Mutating a minibinder against a nuclear transport factor 2 family protein

The target is a nuclear transport factor 2 family protein from Flavobacteriaceae, possibly a single domain of it. The binder has 88 residues.

Target sequence: MLSTVLLLAVLACKESNEIDFDKEKQAILKLHKAQRDYHFDKDSIAFANQLSNQFISVNKGEIKKPERSHTISRYHNYFSSVEFLKWDDISDPVIRFSNDGSMAYTIVDKIVEVSNKAIEGSLSKDKTHFAWTAIYKKYGNEWKIDCVTSTNKPVKD

Starting binder: MSEESEEEIEEEFRLKFFLYLGDDGEEFLKKVKKEVRKKGLKFDRESLLLEALKIYSKETGETFNSVKEFIAYLDKQKKIPPPFSSSN

Modelled complex:
Amino acid sequence: MLSTVLLLAVLACKESNEIDFDKEKQAILKLHKAQRDYHFDKDSIAFANQLSNQFISVNKGEIKKPERSHTISRYHNYFSSVEFLKWDDISDPVIRFSNDGSMAYTIVDKIVEVSNKAIEGSLSKDKTHFAWTAIYKKYGNEWKIDCVTSTNKPVKD
Amino acid sequence: MSEESEEEIEEEFRLKFFLYLGDDGEEFLKKVKKEVRKKGLKFDRESLLLEALKIYSKETGETFNSVKEFIAYLDKQKKIPPPFSSSN
Repeated sequence: MLSTVLLLAVLACKESNEIDFDKEKQAILKLHKAQRDYHFDKDSIAFANQLSNQFISVNKGEIKKPERSHTISRYHNYFSSVEFLKWDDISDPVIRFSNDGSMAYTIVDKIVEVSNKAIEGSLSKDKTHFAWTAIYKKYGNEWKIDCVTSTNKPVKD
Repeated sequence: MSEESEEEIEEEFRLKFFLYLGDDGEEFLKKVKKEVRKKGLKFDRESLLLEALKIYSKETGETFNSVKEFIAYLDKQKKIPPPFSSSN
């Protein structure tokens, strides 16, 4: 009785681990590529929708768990404040999966260039090199970003 | 269309101070608005920028010879937000 129940639980776990990692990689790549479109289209809601309800942001020595409405508002502010000239991968992202396919991470190497009009009307441009790790978790049939740890440095002309 | 409402001016400054100061921009704008209203000044760009310069100088110790110099300084200090971050 107990041995039969334990064996069935083990077999059920093994069946759930049959994963098409090529398909899952393409799903992550689709989300990754869509992020660029959301910046250029200034779609703060679509960009925020890639984040899980447990999202954690880590940068500059700080850990934050922003409320979803706060996140949407801040992306709206950012997207409204600038025009994007570049939001481009320097190299293909690294994409790796947990053995059970429940989690993935990407390593991203990105150039971001924006322009803005200063209050007095002159044009300003800024270029920043970002490198980040994005951790994805699969919730049902959907990948969401659970954590981003980001570093950056200015880009010299 | 030639005359801007207080709401339109406030939104412009909200976005600019967000770009210049990041998360600190919202609190900074609140201080500037408070001083403009306390002093009975018109709610316009000139008053907001002059009060912003005064408050910034007092809080940081930086000095500026003009509003133009102040704006140029802030534009140089601006930070691109980290990806997926709700703050700069």

The site includes a helical face (target R74 to S81), a loop around target I119, a polar patch (target N116, S124 and D126) and a largely hydrophobic pocket (target F47, L51, W132, I145 and V148). Nothing here is measured in a laboratory: the structures and the verdict on each mutant are computed. Each mutant is made from and compared with the baseline, the best design so far.

1. Binder loop residue K78 lies against target N116, hydrogen-bonds to S124 and forms a salt bridge with D126. Binder S87 grazes target K64 and R74. Is K78->L/S87->D neutral for predicted binding? Prediction: No, it is detrimental. D87 gains a salt bridge with target K64, but L78 hardly reaches the polar patch, and binder D75 loses its hydrogen bonds there. Losing lysine's polar contacts probably outweighs the new ion pair.

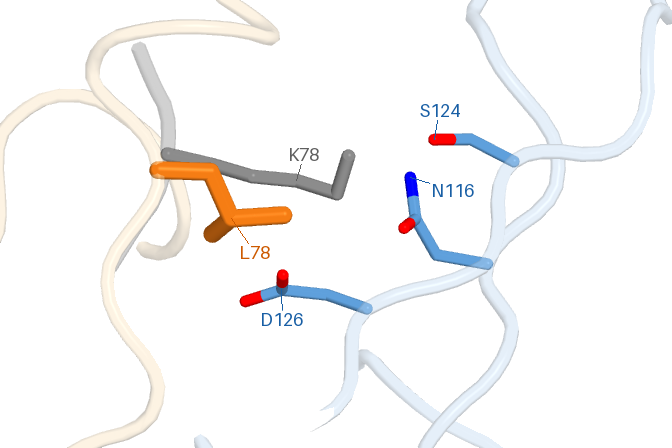
K78->L near target N116, S124 and D126, with the old side chain gray, the new one orange and target residues blue. Here and below, any dashes link polar atoms that lie close in one sampled model; only those that persist from model to model count as bonds in the text.

2. Binder K16, in helix 1, bonds to the backbone of target K117 and touches I119. Binder loop residue F84 fills the hydrophobic pocket. Is K16->I/F84->Y expected to bind worse? Prediction: No, about equally, so the baseline stays. I16 keeps only the target I119 contact. Y84 remains in the pocket and hydrogen-bonds to target Q50 and the F47 backbone, suggesting that another aromatic ring fits.

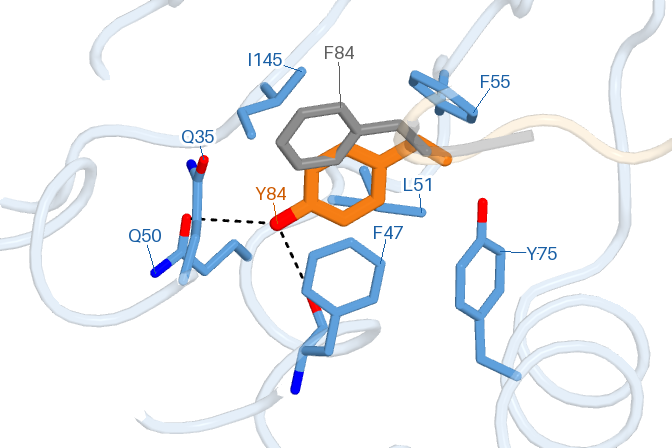
F84->Y among target F47, Q50, L51 and I145.

3. Binder F18, in helix 1, rests on target N77 and Y78. Binder D75, in helix 4, hydrogen-bonds to target N116 and S124. What is the call on F18->M/D75->Y: keep, cut or indifferent? Prediction: Cut; modelled binding worsens greatly. No reliable complex emerges, so contacts cannot explain the drop. The lost ring at 18, the added bulk at 75 or both could be responsible.

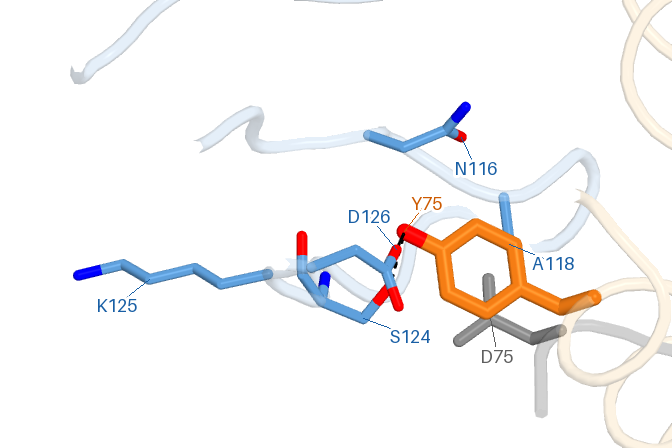
D75->Y near target N116, S124 and D126.

4. In binder helix 1, F13 touches target I119, and F18 covers target N77 and Y78. If we make F13->Y/F18->V, do we lose predicted affinity? Prediction: Yes, it falls sharply. The binder cannot be placed with confidence. Suspicion falls on losing F18, a feature shared with mutant 3, although neither mutant isolates it.

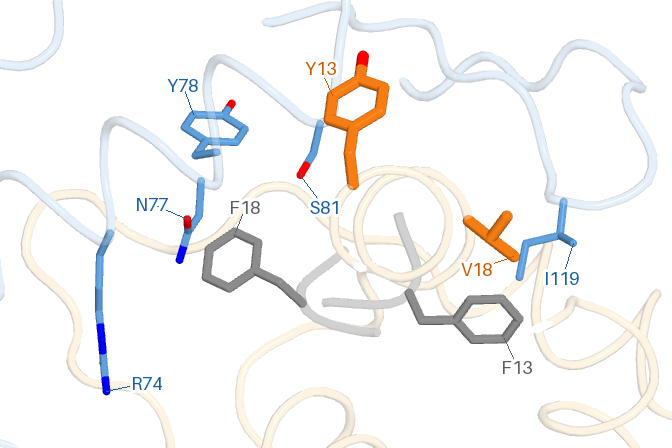
F13->Y/F18->V laid onto the baseline pose, near target N77, Y78 and I119.

5. Binder F18 sits against target N77 and Y78, while binder loop residue S86 touches target P66 and makes a backbone hydrogen bond to R74. Is F18->E/S86->G expected to hold on as well as before? Prediction: No, less well. E18 bonds to target N77 and pairs with R74 but leaves Y78, and binder G86 makes little contact. Polar bonds may be a poor substitute for aromatic packing, though the glycine could contribute.

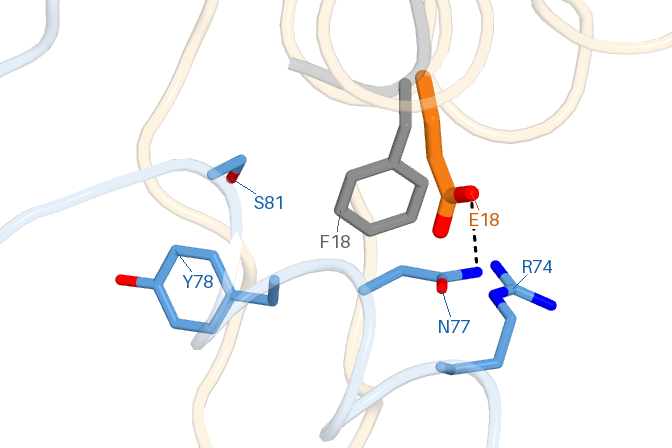
F18->E beside target R74, N77 and Y78.

6. Binder loop residue S85 only brushes target S57, N59 and Y75. Is S85->T neutral for modelled binding? Prediction: Yes, neutral, and it is not carried forward. T85 gains a hydrogen bond to target S57, while binder K78 loses its packing against target N116. The extra methyl group seems tolerated, with no net benefit.

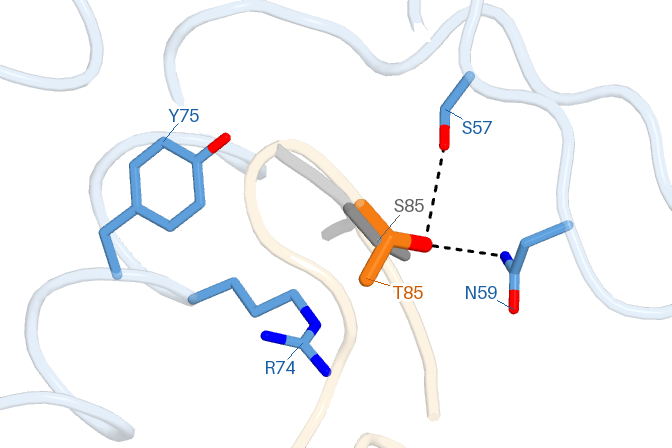
S85->T near target S57, N59 and Y75.

7. Binder L19, in helix 1, nestles against target S81, V82 and N116. Is L19->V predicted to bind worse? Prediction: Yes, worse. V19 reaches only target S81, and binder D75 and K78 each lose an interaction with target N116. The shorter, beta-branched valine probably fills this space less well.

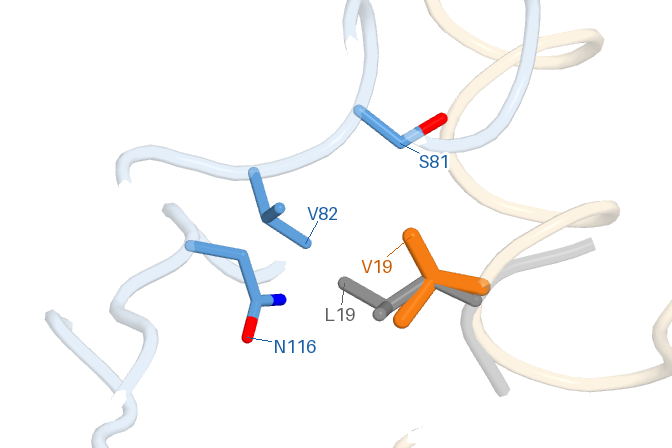
L19->V beside target S81, V82 and N116.

8. Binder loop residue D23 forms a salt bridge with target R74, and binder F84 occupies the pocket. Is D23->I/F84->R a keep, a cut or indifferent? Prediction: Cut; computed binding is far worse. There is no trustworthy structure to inspect. Putting a charge among hydrophobic side chains is probably costly, and removing the salt bridge may add to the damage.

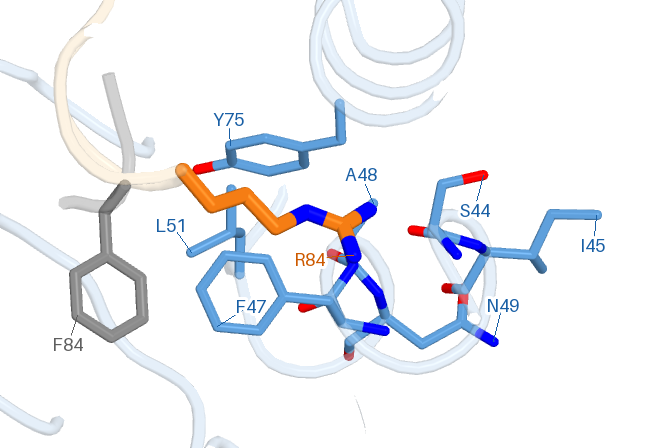
F84->R laid onto the baseline pose, near target F47, L51 and Y75.

9. Binder F84 contacts target Q35, F47, L51, W132, I145 and V148, and its backbone bonds to Y75. Does F84->N cost predicted affinity? Prediction: Yes, it falls. N84 retains only target F47 and V148. This lone mutation suggests that a small polar side chain leaves the pocket underfilled.

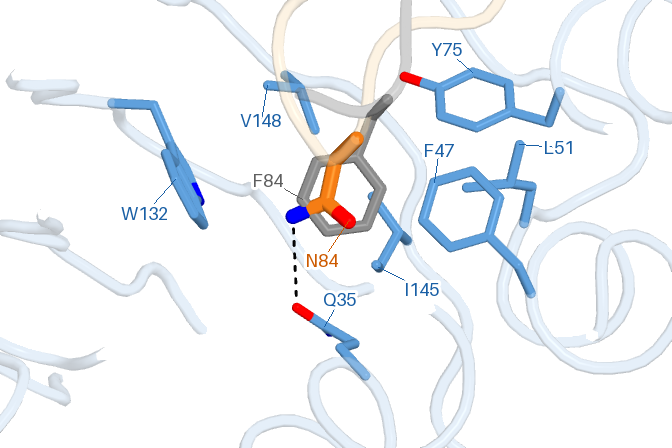
F84->N among target F47, L51, W132 and V148.

10. Binder loop residue P82 leans on target N59. Is P82->G expected to hold onto the target as well as before? Prediction: Yes, and even better; it becomes the baseline. G82 makes a backbone hydrogen bond to target Y75, binder S85 makes one to target R74, and binder S86 meets target K64. The Y75 bond also appears in mutants 2 and 9, so the gain may owe more to glycine letting the whole loop settle.

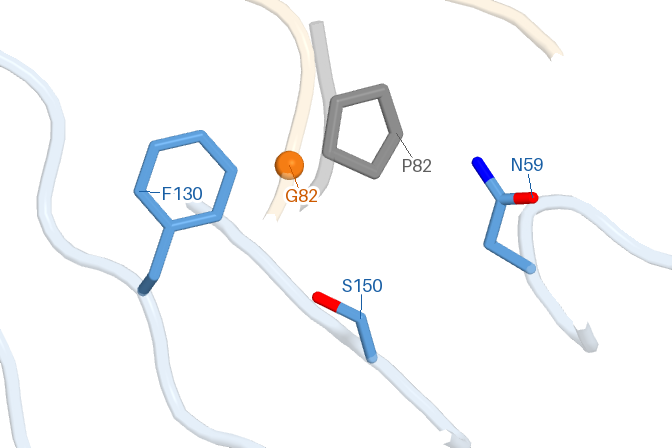
P82->G near target N59, F130 and S150.

11. Binder D75 hydrogen-bonds from helix 4 to target N116 and S124. Is D75->R neutral as far as predicted binding goes? Prediction: No, it is detrimental. R75 trades those bonds for contact with target A118 and a salt bridge with E120. The long arginine may fit awkwardly, but the contacts alone do not explain the loss.

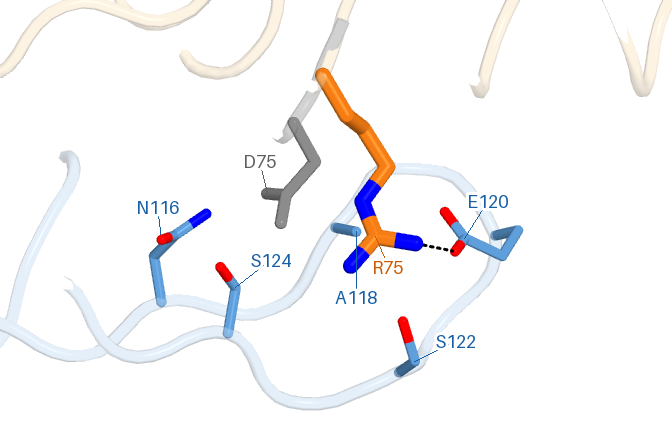
D75->R near target N116, A118, E120 and S124.

12. In binder helix 1, F17 has no lasting target contact, while L19 meets target S81, V82 and N116. Is F17->V/L19->I expected to bind worse? Prediction: Yes, much worse. No dependable binding arrangement is found. Beta-branched residues may destabilize the helix, and mutant 7 suggests that leucine's shape matters, but the blame cannot be divided.

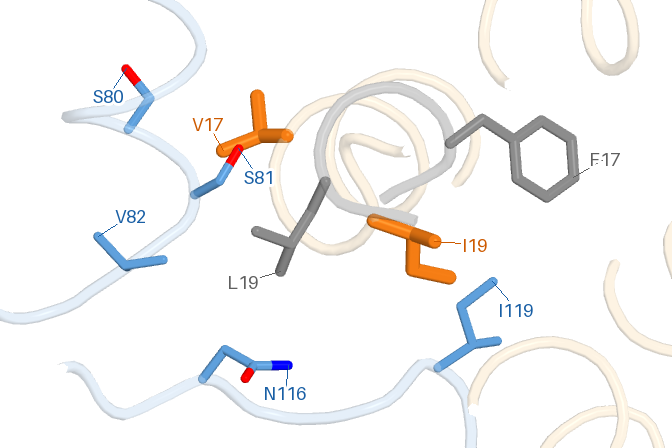
F17->V/L19->I laid onto the baseline pose, near target S81, V82, N116 and I119.

13. In binder helix 1, E12 skims target I119, while K16 touches that residue and bonds to the target K117 backbone. Keep, cut or indifferent on E12->H/K16->N? Prediction: Keep; modelled binding improves, making this the baseline. H12 lies against target K117 and I119 and bonds to the A118 and I119 backbone. Binder N16 bonds to target N116 and the K117 and I119 backbone, while binder D75 loses its hydrogen bonds. Together the new side chains seem well matched to this loop's exposed backbone.

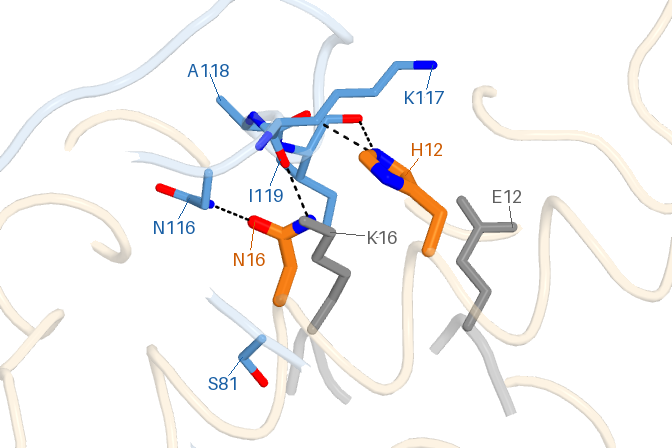
E12->H/K16->N beside target N116, K117, A118 and I119.

14. Binder K78 now hydrogen-bonds to target N116 and S124 and pairs with D126. If we make K78->S, do we lose computed affinity? Prediction: Yes, it falls. S78 scarcely reaches target D126, although binder K79 picks up bonds to target S124 and D126. As mutant 1 suggests, the patch appears to favor lysine's length and charge.

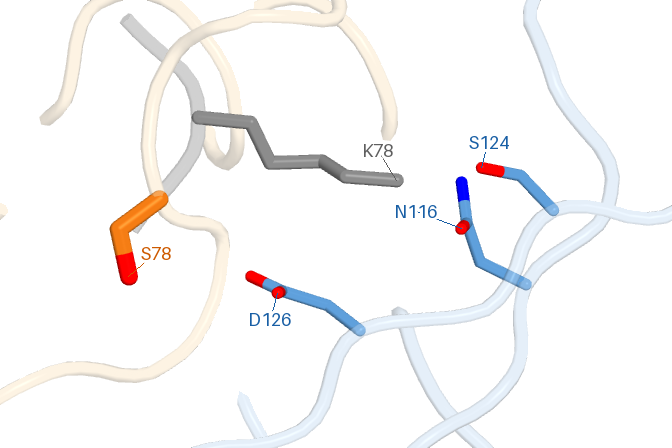
K78->S near target N116, S124 and D126.

15. In binder helix 1, R14 hydrogen-bonds to target N77, and L15 rests on target S80 and S81, with a backbone bond to the latter. Is R14->K/L15->M predicted to hold on as well? Prediction: Yes, just as well, and the baseline stays. The hydrogen bonds disappear, but M15 preserves the packing, which may be what matters here.

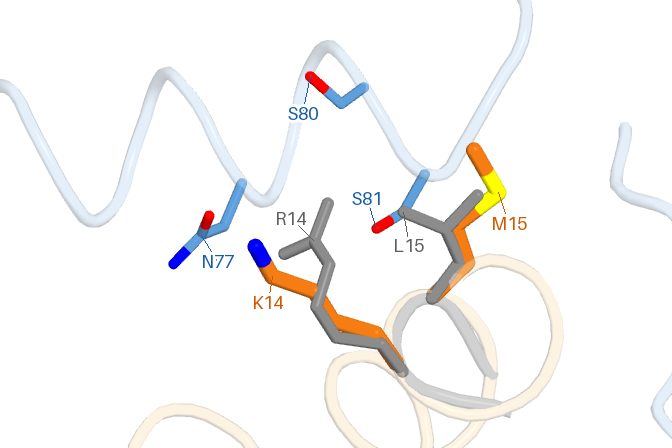
R14->K/L15->M beside target N77, S80 and S81.

16. Binder S5, in the N-terminal loop, makes no consistent contact, while binder loop residue P81 sits against target R74 and Y78. Is S5->T/P81->S neutral for predicted binding? Prediction: No, it is detrimental. T5 still lacks a partner, the new serine only grazes target Y78 and F130, and binder K78 loses its hydrogen bonds. Losing proline's packing and rigidity is the likelier cause.

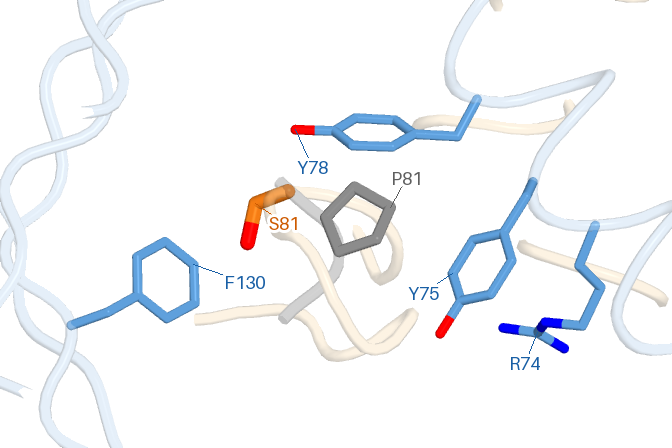
P81->S near target R74, Y78 and F130.

17. Binder H12 contacts target K117 and I119 and bonds to that loop's backbone. The backbone of binder G82 bonds to target Y75. Is H12->F/G82->V expected to bind worse? Prediction: Yes, worse. F12 merely touches target I119, and binder N16 loses bonds to target N116 and I119. V82 keeps its backbone bond and adds contact with target N59 and F130. Lost hydrogen bonding, a stiffer loop or both may be responsible.

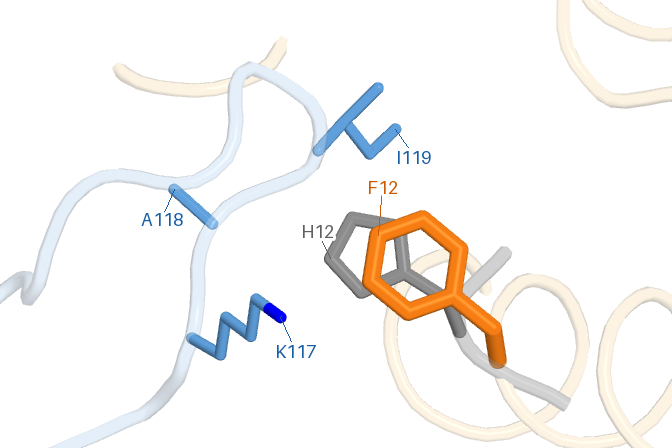
H12->F beside target K117, A118 and I119.

18. Binder D75 now has no stable target partner. Binder S86 touches target K64 and P66 and makes a backbone bond to S57. What is the call on D75->E/S86->F: keep, cut or indifferent? Prediction: Keep; computed binding improves, and this becomes the baseline. F86 spreads across target F55, S57, K64, P66, T71, R74 and Y75, and its neighbors gain contacts with target N59 and K60. E75 sits near the like-charged target E120, so the ring probably supplies the gain, though it is not tested alone.

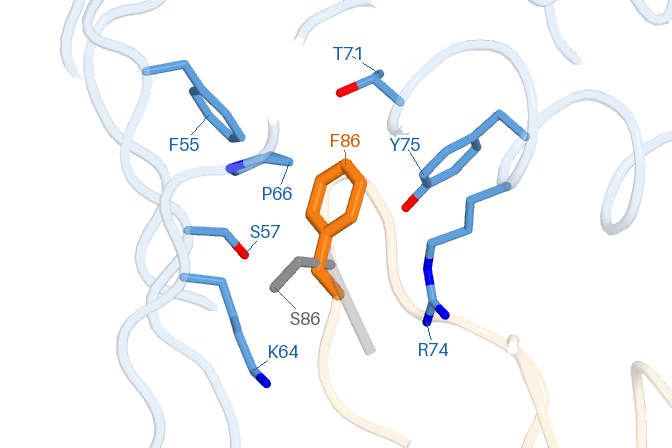
S86->F among target F55, K64, P66, R74 and Y75.

Mutant 18 is the best design overall. It carries E12->H/K16->N/D75->E/P82->G/S86->F and is predicted to bind far better than the start, with a confidently modelled interface.

Final binder: MSEESEEEIEEHFRLNFFLYLGDDGEEFLKKVKKEVRKKGLKFDRESLLLEALKIYSKETGETFNSVKEFIAYLEKQKKIPGPFSFSN

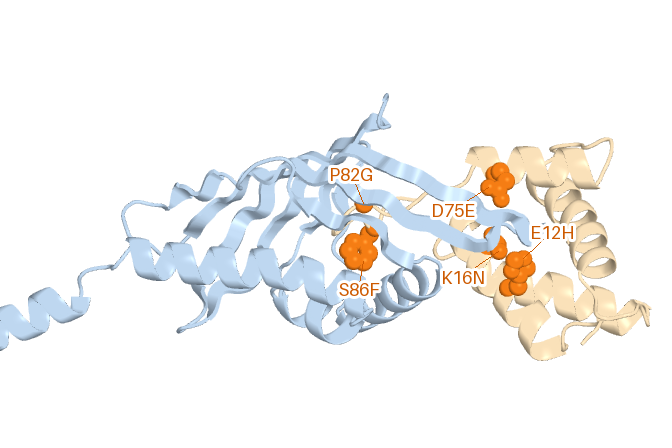
The final complex, with the target pale blue, the binder pale orange and side chains that differ from the start as orange spheres.

The predictions favor a binder whose C-terminal loop carries aromatic rings at 84, in the hydrophobic pocket, and at 86, against target F55, P66 and Y75. Leading into them, they favor lysine at binder position 78 for the polar patch, probably proline at 81, and glycine at 82.

In binder helix 1, they favor hydrogen-bonding side chains at 12 and 16, here histidine and asparagine, facing the backbone around target I119. Leucine is preferred at binder position 19 and probably phenylalanine at 18, while 14 and 15, like loop position 85, tolerate conservative changes.

The changes to avoid, by these predictions, are a small polar or charged residue at binder position 84, shorter side chains at 19 or 78, arginine at 75, and probably beta-branched residues at 17 to 19. A new salt bridge is not enough to improve predicted binding when it comes at the cost of established packing or hydrogen bonds.